The target is the tryptophan synthase alpha chain from Campylobacter.

Target sequence: MDKVRSAFNGKKANIGYIVAGYPSLEKTKEFLENLDESTLDLLEIGIPYSDPLADGKLIAQASFETVQNGVNTDVVFDMLEGCKAKVTKPLVFLVYYNIIFAYGVDKFLKRSREAGVSGFIVPDLPCEECEEFALKCKELNLCLVPLISVTSGGRADEILKFGSGFIYVLGAIGVSGSKRADEDRIKNLVLELKKKSDLPVAVGFGIKNKDDVNEVKKYADAAIIGTQIVKLCAKFSAKELVKEVDKLF

Starting minibinder sequence: MTVKERARVLLALSVGNISMEYNQKNIDYFADQLGVTDPEDKEEFARLFLKMYERNKPRVMEIIEALLEI

Predicted complex (target, then binder):
């Protein structure tokens, strides 16, 4: 069982997301050093990227500020390497492929494994063009996590073909115009995916609190919280941050 | 790398950068930068890239927008 999938072993998992270096490298390092004491079973680490598409969104603003403060891919690796001995829970990068390519694909993958990262979520790498990258990940026992939204469920077989670790299901709040209809659409997609694959299914869409987590876990194998954790990172650090993150699950 | 593999490199660099507009002139520029210099290969490069770009950009944009809402 790969390390990413081990986060789901016999349970419903809690997945968090942070932006590496937001609000500072020191605060990210302190969180990582306390991660094993948290309720999180897996942490997604966003490598910061300036993306003008996403102007006005909290995660995008956090990422932009972090790039402006001088955090690049080498800095993220240096930080993770320094924390590696204190982190036993699985780590996954959320990272744009253009960052991977600019760094050097083989170099990026090898350094990720050495830093204790076990997999990747790569939003700008379409499944039709991912085979070579997925094979390189597999050679190093690293996961390429497939991404499926409610609008792409009809392409599940293509999306899952080279995927591993878990299935990342994304919602699109407001697609149907009601929260209940959106939740039903996501639930139906998850149930369909569980028939097609043995991979655990994690859901991430506007999950803000324990009630949302409990609802998602009725049908999915994990809940993913991003925005609320990134908000907490701006306010708290170290053990206090972990305590506040734990309240969300 | 094949002409198709080089077009995939441009695709990966382009779908995360929504401000880039592609026309024949700048596609030819990127073909040269990626080592696609023969005129027939440049035509195939442009055809493959635009086909993949038009198919994949909206899908990638939906995923990126959804990830910003987690």
């Amino acid at each position: 069982m790969d390390k990413v999938r081990s986060a789901f072993n016999g349970k419903k998992a809690n997945i968090g997301y942070i932006v590496a270096g937001y609000p500072s490298l020191e605060k990210t390092k302190e969180f990582l050093e306390n991660l094993d004491e948290s309720t999180l079973d897996l942490l997604e680490i966003g490598i910061p990227y300036s993306d003008p598409l996403a102007d006005g969104k909290l995660i995008a603003q956090a990422s932009f500020e972090t790039v402006q403060n001088g955090v690049n891919t080498d800095v993220v690796f240096d930080m993770l390497e320094g924390c590696k001995a204190k982190v036993t829970k699985p780590l996954v990068f959320l990272v744009y492929y253009n960052i991977i390519f600019a760094y050097g694909v083989d170099k990026f993958l090898k350094r990720s494994r050495e830093a204790g990262v076990s997999g990747f979520i790569v939003p700008d790498l379409p499944c039709e063009e991912c085979e070579e990258f997925a094979l390189k990940c597999k050679e190093l026992n690293l996961c390429l996590v497939p991404l499926i939204s409610v609008t792409s469920g009809g392409r599940a077989d293509e999306i899952l073909k080279f995927g591993s670790g878990f299935i990342y299901v994304l919602g699109a709040i407001g697609v149907s115009g009601s929260k209940r209809a959106d939740e039903d659409r996501i639930k139906n997609l998850v149930l369909e995916l569980k028939k097609k694959s043995d991979l655990p299914v994690a859901v991430g869409f506007g999950i803000k609190n324990k009630d949302d987590v409990n609802e998602v876990k009725k049908y999915a194998d994990a809940a993913i919280i991003g925005t609320q954790i990134v908000k907490l990172c701006a306010k708290f650090s170290a053990k206090e941050l972990v305590k506040e993150v734990d309240k969300l699950f | 790398m094949t002409v198709k593999e080089r077009a995939r490199v441009l695709l990966a660099l382009s779908v995360g950068n929504i401000s880039m507009e592609y026309n024949q002139k700048n596609i030819d520029y990127f073909a040269d930068q990626l080592g696609v210099t023969d005129p027939e290969d440049k035509e195939e490069f442009a055809r493959l890239f635009l086909k993949m770009y038009e198919r994949n950009k909206p899908r990638v944009m939906e995923i990126i927008e959804a990830l910003l809402e987690i």

Nothing here is measured: all structures and effects on binding are computational predictions.

The first trial, I18A, is predicted to be tolerated. Binder Ile18 sits in a loop and rests against target Leu53, and alanine keeps that contact with only a methyl group. Elsewhere, binder Arg55 gains a salt bridge to target Glu158. The bulk of isoleucine appears unnecessary, but removing it brings no benefit, so the starting design remains the best design so far.

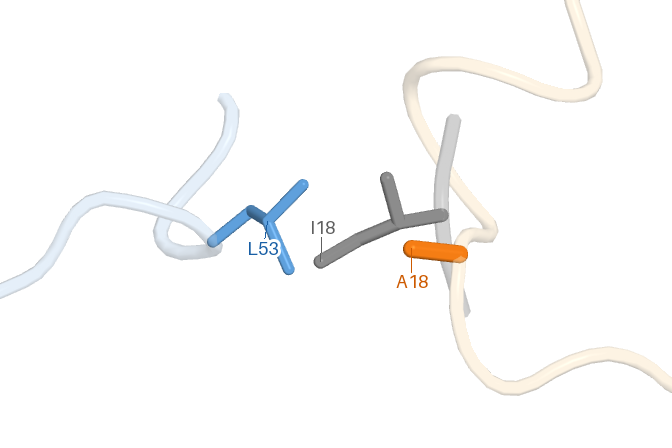
I18A beside target Leu53, with the old side chain in gray, the new one in orange and the target residue in blue. The close-ups each come from a single predicted structure, whose polar contacts are dashed; the description keeps to bonds found in a majority of the models.

With V60I, predicted binding is unchanged. Binder Val60, in helix 3, lies against target Asp124 and Pro126, and isoleucine touches the same residues. This target loop seems to accept a slightly larger branched side chain without offering it a new partner. Valine stays.

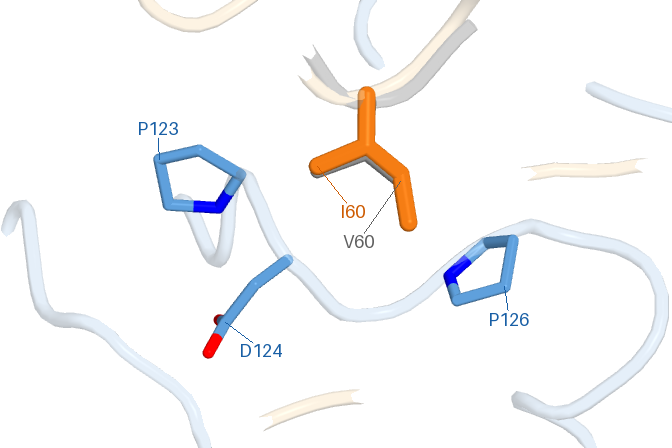
V60I with target Pro123, Asp124 and Pro126.

N56K is predicted to be severely damaging. Binder Asn56, in helix 3, contacts target Pro126, whereas the lysine variant cannot be placed reliably on the target, leaving no new contacts to interpret. A long, charged side chain may fit poorly where a short, neutral amide approaches the target loop. The substitution is dropped.

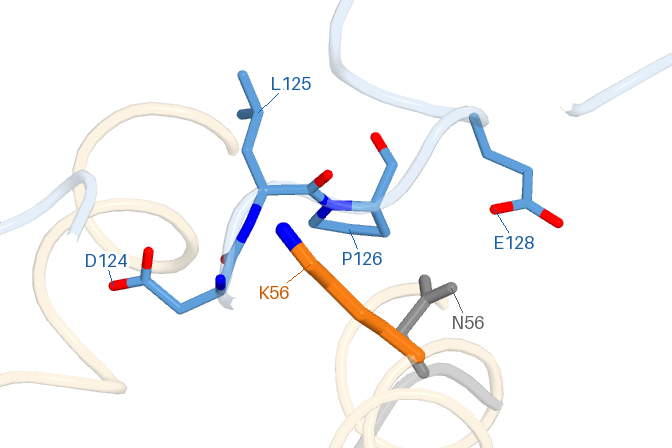
N56K, with the variant laid onto the earlier design's pose, near target Asp124, Leu125, Pro126 and Glu128.

I18E leaves predicted binding unchanged. Glutamate touches target Leu53 as isoleucine does, presumably through the carbon portion of its side chain. Since hydrophobic, small and acidic residues all fare alike, this binder loop position seems to ask little of its side chain. Ile18 is retained.

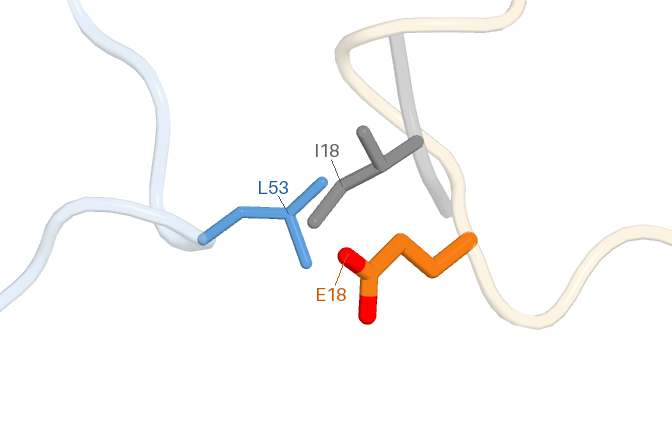
I18E next to target Leu53.

R8L, in helix 1, is predicted to be tolerated. Binder Arg8 lies along target Glu129 and forms a salt bridge with it. Leucine gives up the charge pairing but still touches Glu129, and also reaches target Tyr97 and Leu125, while binder Arg55 pairs with target Glu158. These gains may offset the lost salt bridge. The substitution is not carried forward.

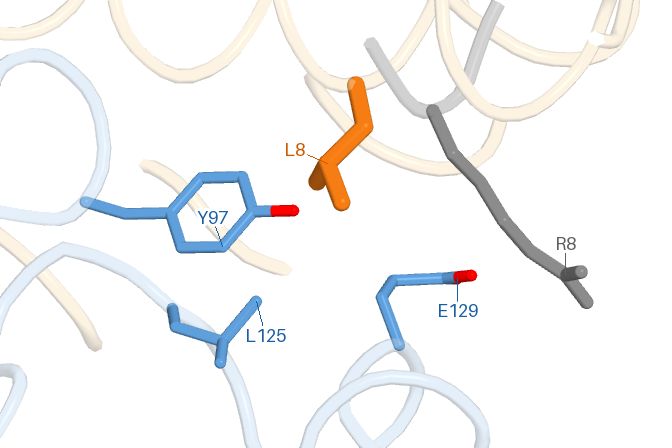
R8L among target Tyr97, Leu125 and Glu129.

Predicted binding is unchanged by I63T. Binder Ile63, in helix 3, sits against target Pro123, Leu147 and Leu170. The smaller threonine keeps Pro123 and Leu147 but no longer reaches Leu170, and binder Val60 loses touch with target Pro126. Despite its nonpolar neighbours, the position apparently does not need a large hydrophobic residue. The starting design is kept.

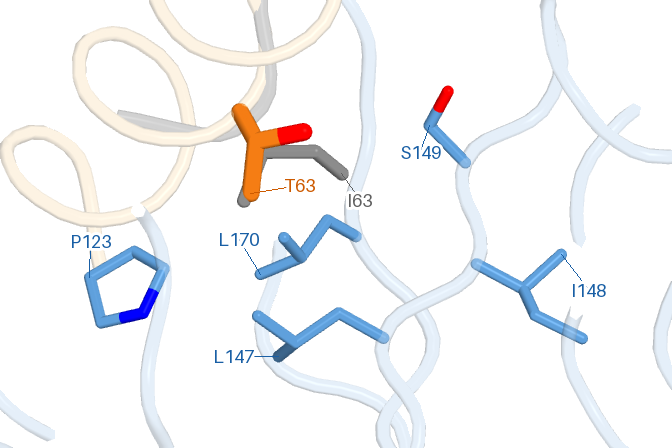
I63T with target Pro123, Leu147, Ile148, Ser149 and Leu170.

The next trial, R55K, is predicted to be tolerated. Binder Arg55, in helix 3, touches target Glu128, and lysine adds a salt bridge to that contact. Meanwhile, binder Ile18 parts from target Leu53 and binder Val60 from target Pro126. The gain and losses may cancel, or the salt bridge may be worth little, as is common when charged groups are accessible to water. Arginine stays.

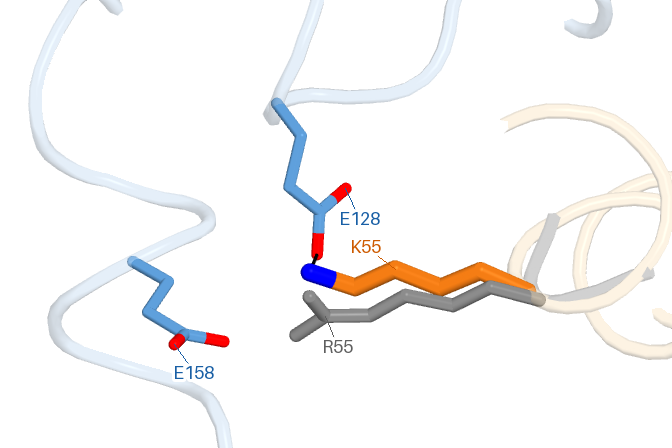
R55K near target Glu128 and Glu158.

With R59Q, predicted binding is greatly improved. Binder Arg59, in helix 3, forms a salt bridge with target Glu128 but also lies against target Arg155, bringing positive charges together. Glutamine forgoes the salt bridge and hydrogen bonds to Arg155 instead. The likely benefit is that a neutral amide turns a repulsive neighbour into a partner.

The interface shifts elsewhere too. Binder Arg8 gains a hydrogen bond to the backbone of target Glu128, binder Ala12 reaches target Phe101, and binder Ile18 reaches target Asp51. Binder Glu5 is no longer near the like charge of target Glu132, although binder Arg8 and Met52 lose their close packing with target Glu129. The R59Q variant becomes the best design so far.

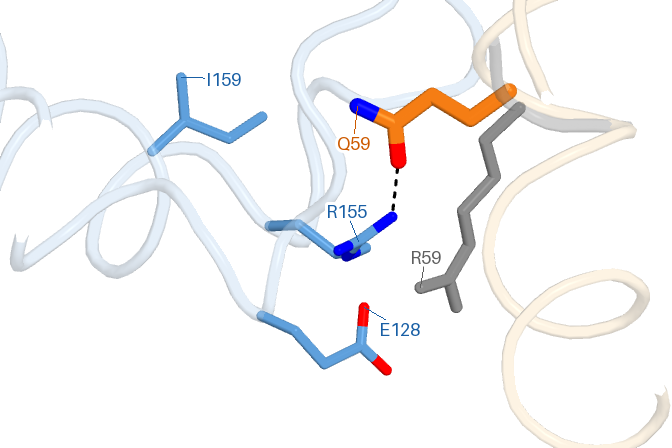
R59Q with target Glu128, Arg155 and Ile159.

On this new background, I64W is predicted to be damaging. Binder Ile64, in helix 3, contacts target Tyr96, and tryptophan finds no further partner despite its size. Nearby, binder Leu68 loses target Ile59. Binder Ile70 picks up Ile59 and a hydrogen bond from its backbone to target Thr227, but loses both its contact and its backbone pairing with target Gly226. The large ring may be displacing the binder's C-terminal end. Ile64 is retained.

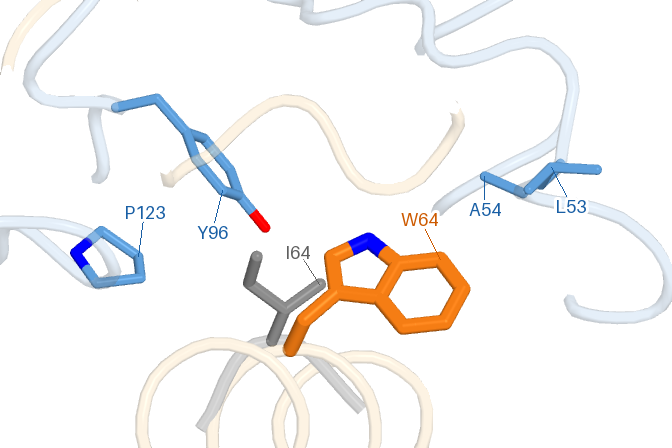
I64W among target Leu53, Ala54, Tyr96 and Pro123.

E69Q sharply reduces predicted binding. Binder Glu69, at the end of helix 3, touches target Lys57 and Ile173 and forms a salt bridge with the lysine. Glutamine still touches Lys57 but loses the salt bridge and Ile173. Binder Leu68 gains target Ala54, yet binder Ile18, Ser19 and Leu67 lose target Asp51, Leu53 and Leu94, respectively, and binder Arg55 comes near the like charge of target Arg155. Because glutamine has nearly the shape of glutamate, the negative charge is probably what matters. Glu69 stays.

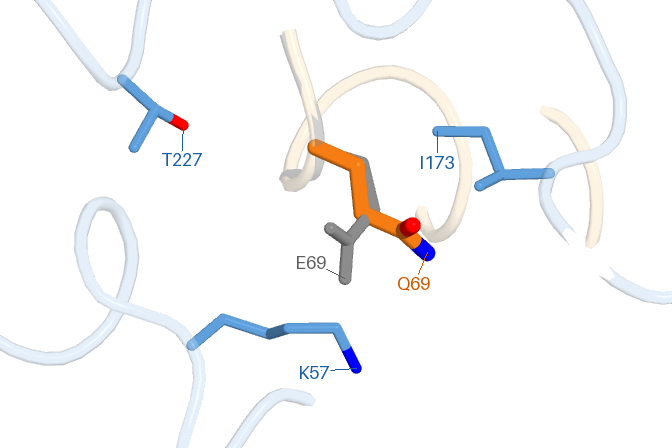
E69Q with target Lys57, Ile173 and Thr227.

S19D is predicted to be strongly damaging. Binder Ser19, in a loop, nestles against target Pro52 and Leu53, whereas aspartate makes no consistent contact with the target. Binder Leu13 also loses target Phe101, and binder Ile18 loses target Asp51, though binder Arg55 gains a salt bridge to target Glu158. A carboxylate is plausibly unwelcome beside nonpolar residues and the acidic Asp51. Serine is kept.

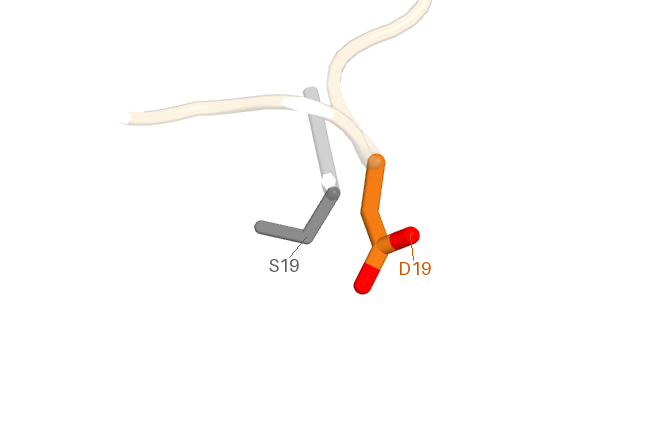
S19D, with the old binder laid onto the new pose and no target residue close enough to be drawn.

Predicted binding is greatly reduced by L11Y. Leucine and tyrosine at this helix 1 position both contact target Pro126, so the local contacts do not explain the result. Farther away, binder Arg8 loses its hydrogen bond to the backbone of target Glu128, binder Ile18 loses target Asp51, and binder Ile70 trades backbone pairing with target Gly226 for a hydrogen bond to target Thr227. Binder Arg55 again pairs with target Glu158. The bulkier ring may alter how the whole binder sits, and it is not carried forward.

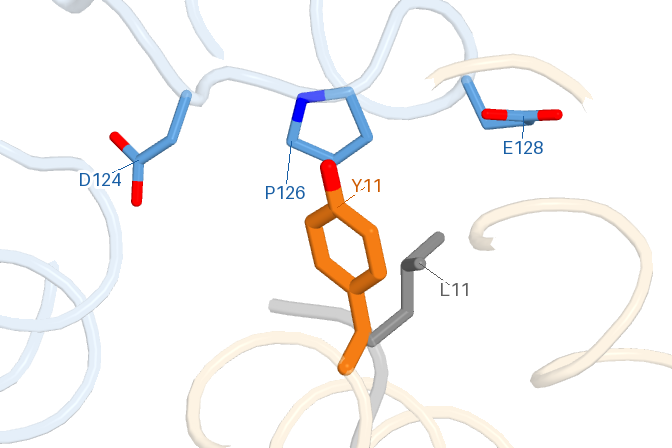
L11Y near target Asp124, Pro126 and Glu128.

A66M is predicted to be tolerated. Binder Ala66, in helix 3, touches target Leu170. Methionine keeps that contact and extends to target Ser149, while the backbone of binder Glu69 gains a hydrogen bond to that of target Gly206. There seems to be room for a longer side chain, though the cost of ordering a flexible one may cancel what it adds. Alanine remains.

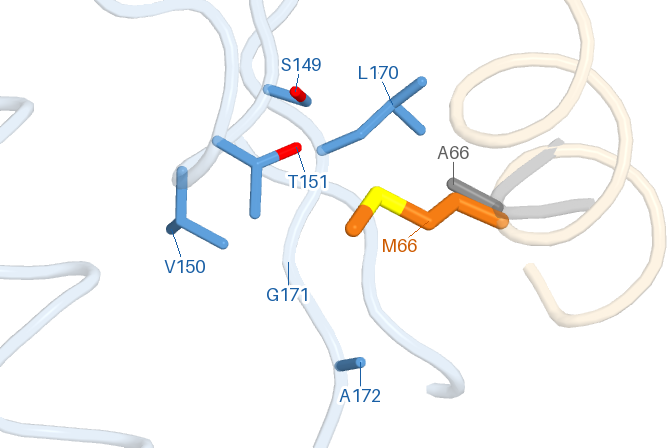
A66M with target Ser149, Val150, Thr151, Leu170, Gly171 and Ala172.

With I70E, predicted binding is reduced. Ile70, the binder's C-terminal residue just beyond helix 3, rests against target Tyr17, Gly204 and Gly226, and its backbone hydrogen bonds to those of target Gly226 and Thr227. Glutamate keeps Gly204, still bonds to Thr227 through its own backbone and adds a hydrogen bond to target Tyr168, but loses Tyr17 and Gly226. Binder Ile18, Ser19 and Leu67 also part from target Asp51, Leu53 and Leu94, respectively. The new polar contact apparently cannot replace the lost packing and backbone pairing, so Ile70 stays.

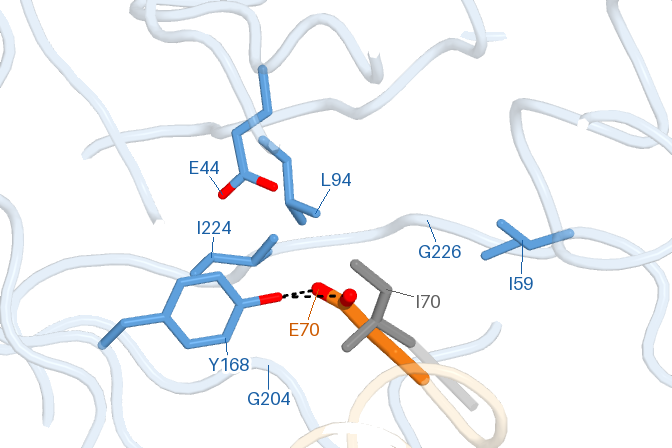
I70E among target Glu44, Ile59, Leu94, Tyr168, Gly204, Ile224 and Gly226.

I63N is predicted to be advantageous. In the best design so far, binder Ile63 contacts target Pro123 and Leu147. Asparagine keeps both, reaches target Leu170 and hydrogen bonds to the backbone of Pro123, while binder Ile70 gains contact with target Tyr168. The amide probably satisfies a backbone carbonyl to which isoleucine can offer nothing. Threonine, tried before R59Q, shows neither this bond nor a benefit, which suggests that reach and geometry matter more than polarity alone. The substitution is kept.

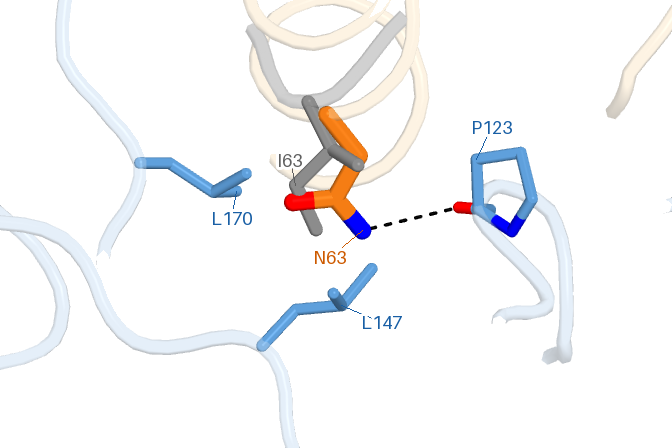
I63N with target Pro123, Leu147 and Leu170.

The best design overall combines R59Q and I63N. Its predicted binding is greatly improved over the start, and its interface is modelled with confidence.

Final sequence: MTVKERARVLLALSVGNISMEYNQKNIDYFADQLGVTDPEDKEEFARLFLKMYERNKPQVMENIEALLEI

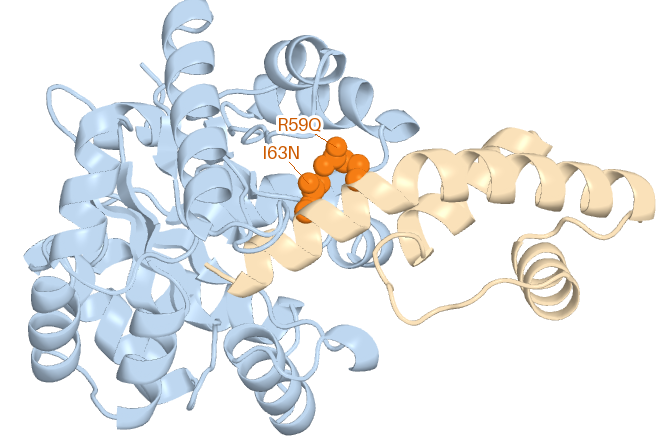
The whole final complex, with the target in pale blue, the binder in pale orange and the side chains changed by R59Q and I63N as orange spheres.

Against this target, the predictions favor an interface carried mainly by helix 3, with neutral amides at particular sites. Binder Gln59 hydrogen bonds to target Arg155, binder Asn63 to the backbone of target Pro123, and binder Asn56 to target Glu128 and the backbone of target Cys127. Toward the binder's C terminus, they favor a medium-sized hydrophobic residue at 64 against target Tyr96, a negative charge at 69 facing target Lys57, and a hydrophobic residue at 70 whose backbone pairs with target Gly226 and Thr227. Elsewhere in the binder, leucine at 11 suits target Pro126, and a small, uncharged serine at 19 fits against target Leu53 and hydrogen bonds to target Asp51.

The predictions disfavor positive charge at binder positions 56 and 59, large aromatic rings at 11 and 64, acidic side chains at 19 and 70, and loss of the charge at 69. Binder positions 8, 18, 55, 60 and 66 accept the substitutions tried without predicted gain. An added contact alone is a poor guide: the salt bridge from binder Arg55 to target Glu158 appears in tolerated and damaging variants alike. Predicted binding improves where a new side chain supplies a well-placed hydrogen bond while the binder's loop and C terminus keep their hold on the target.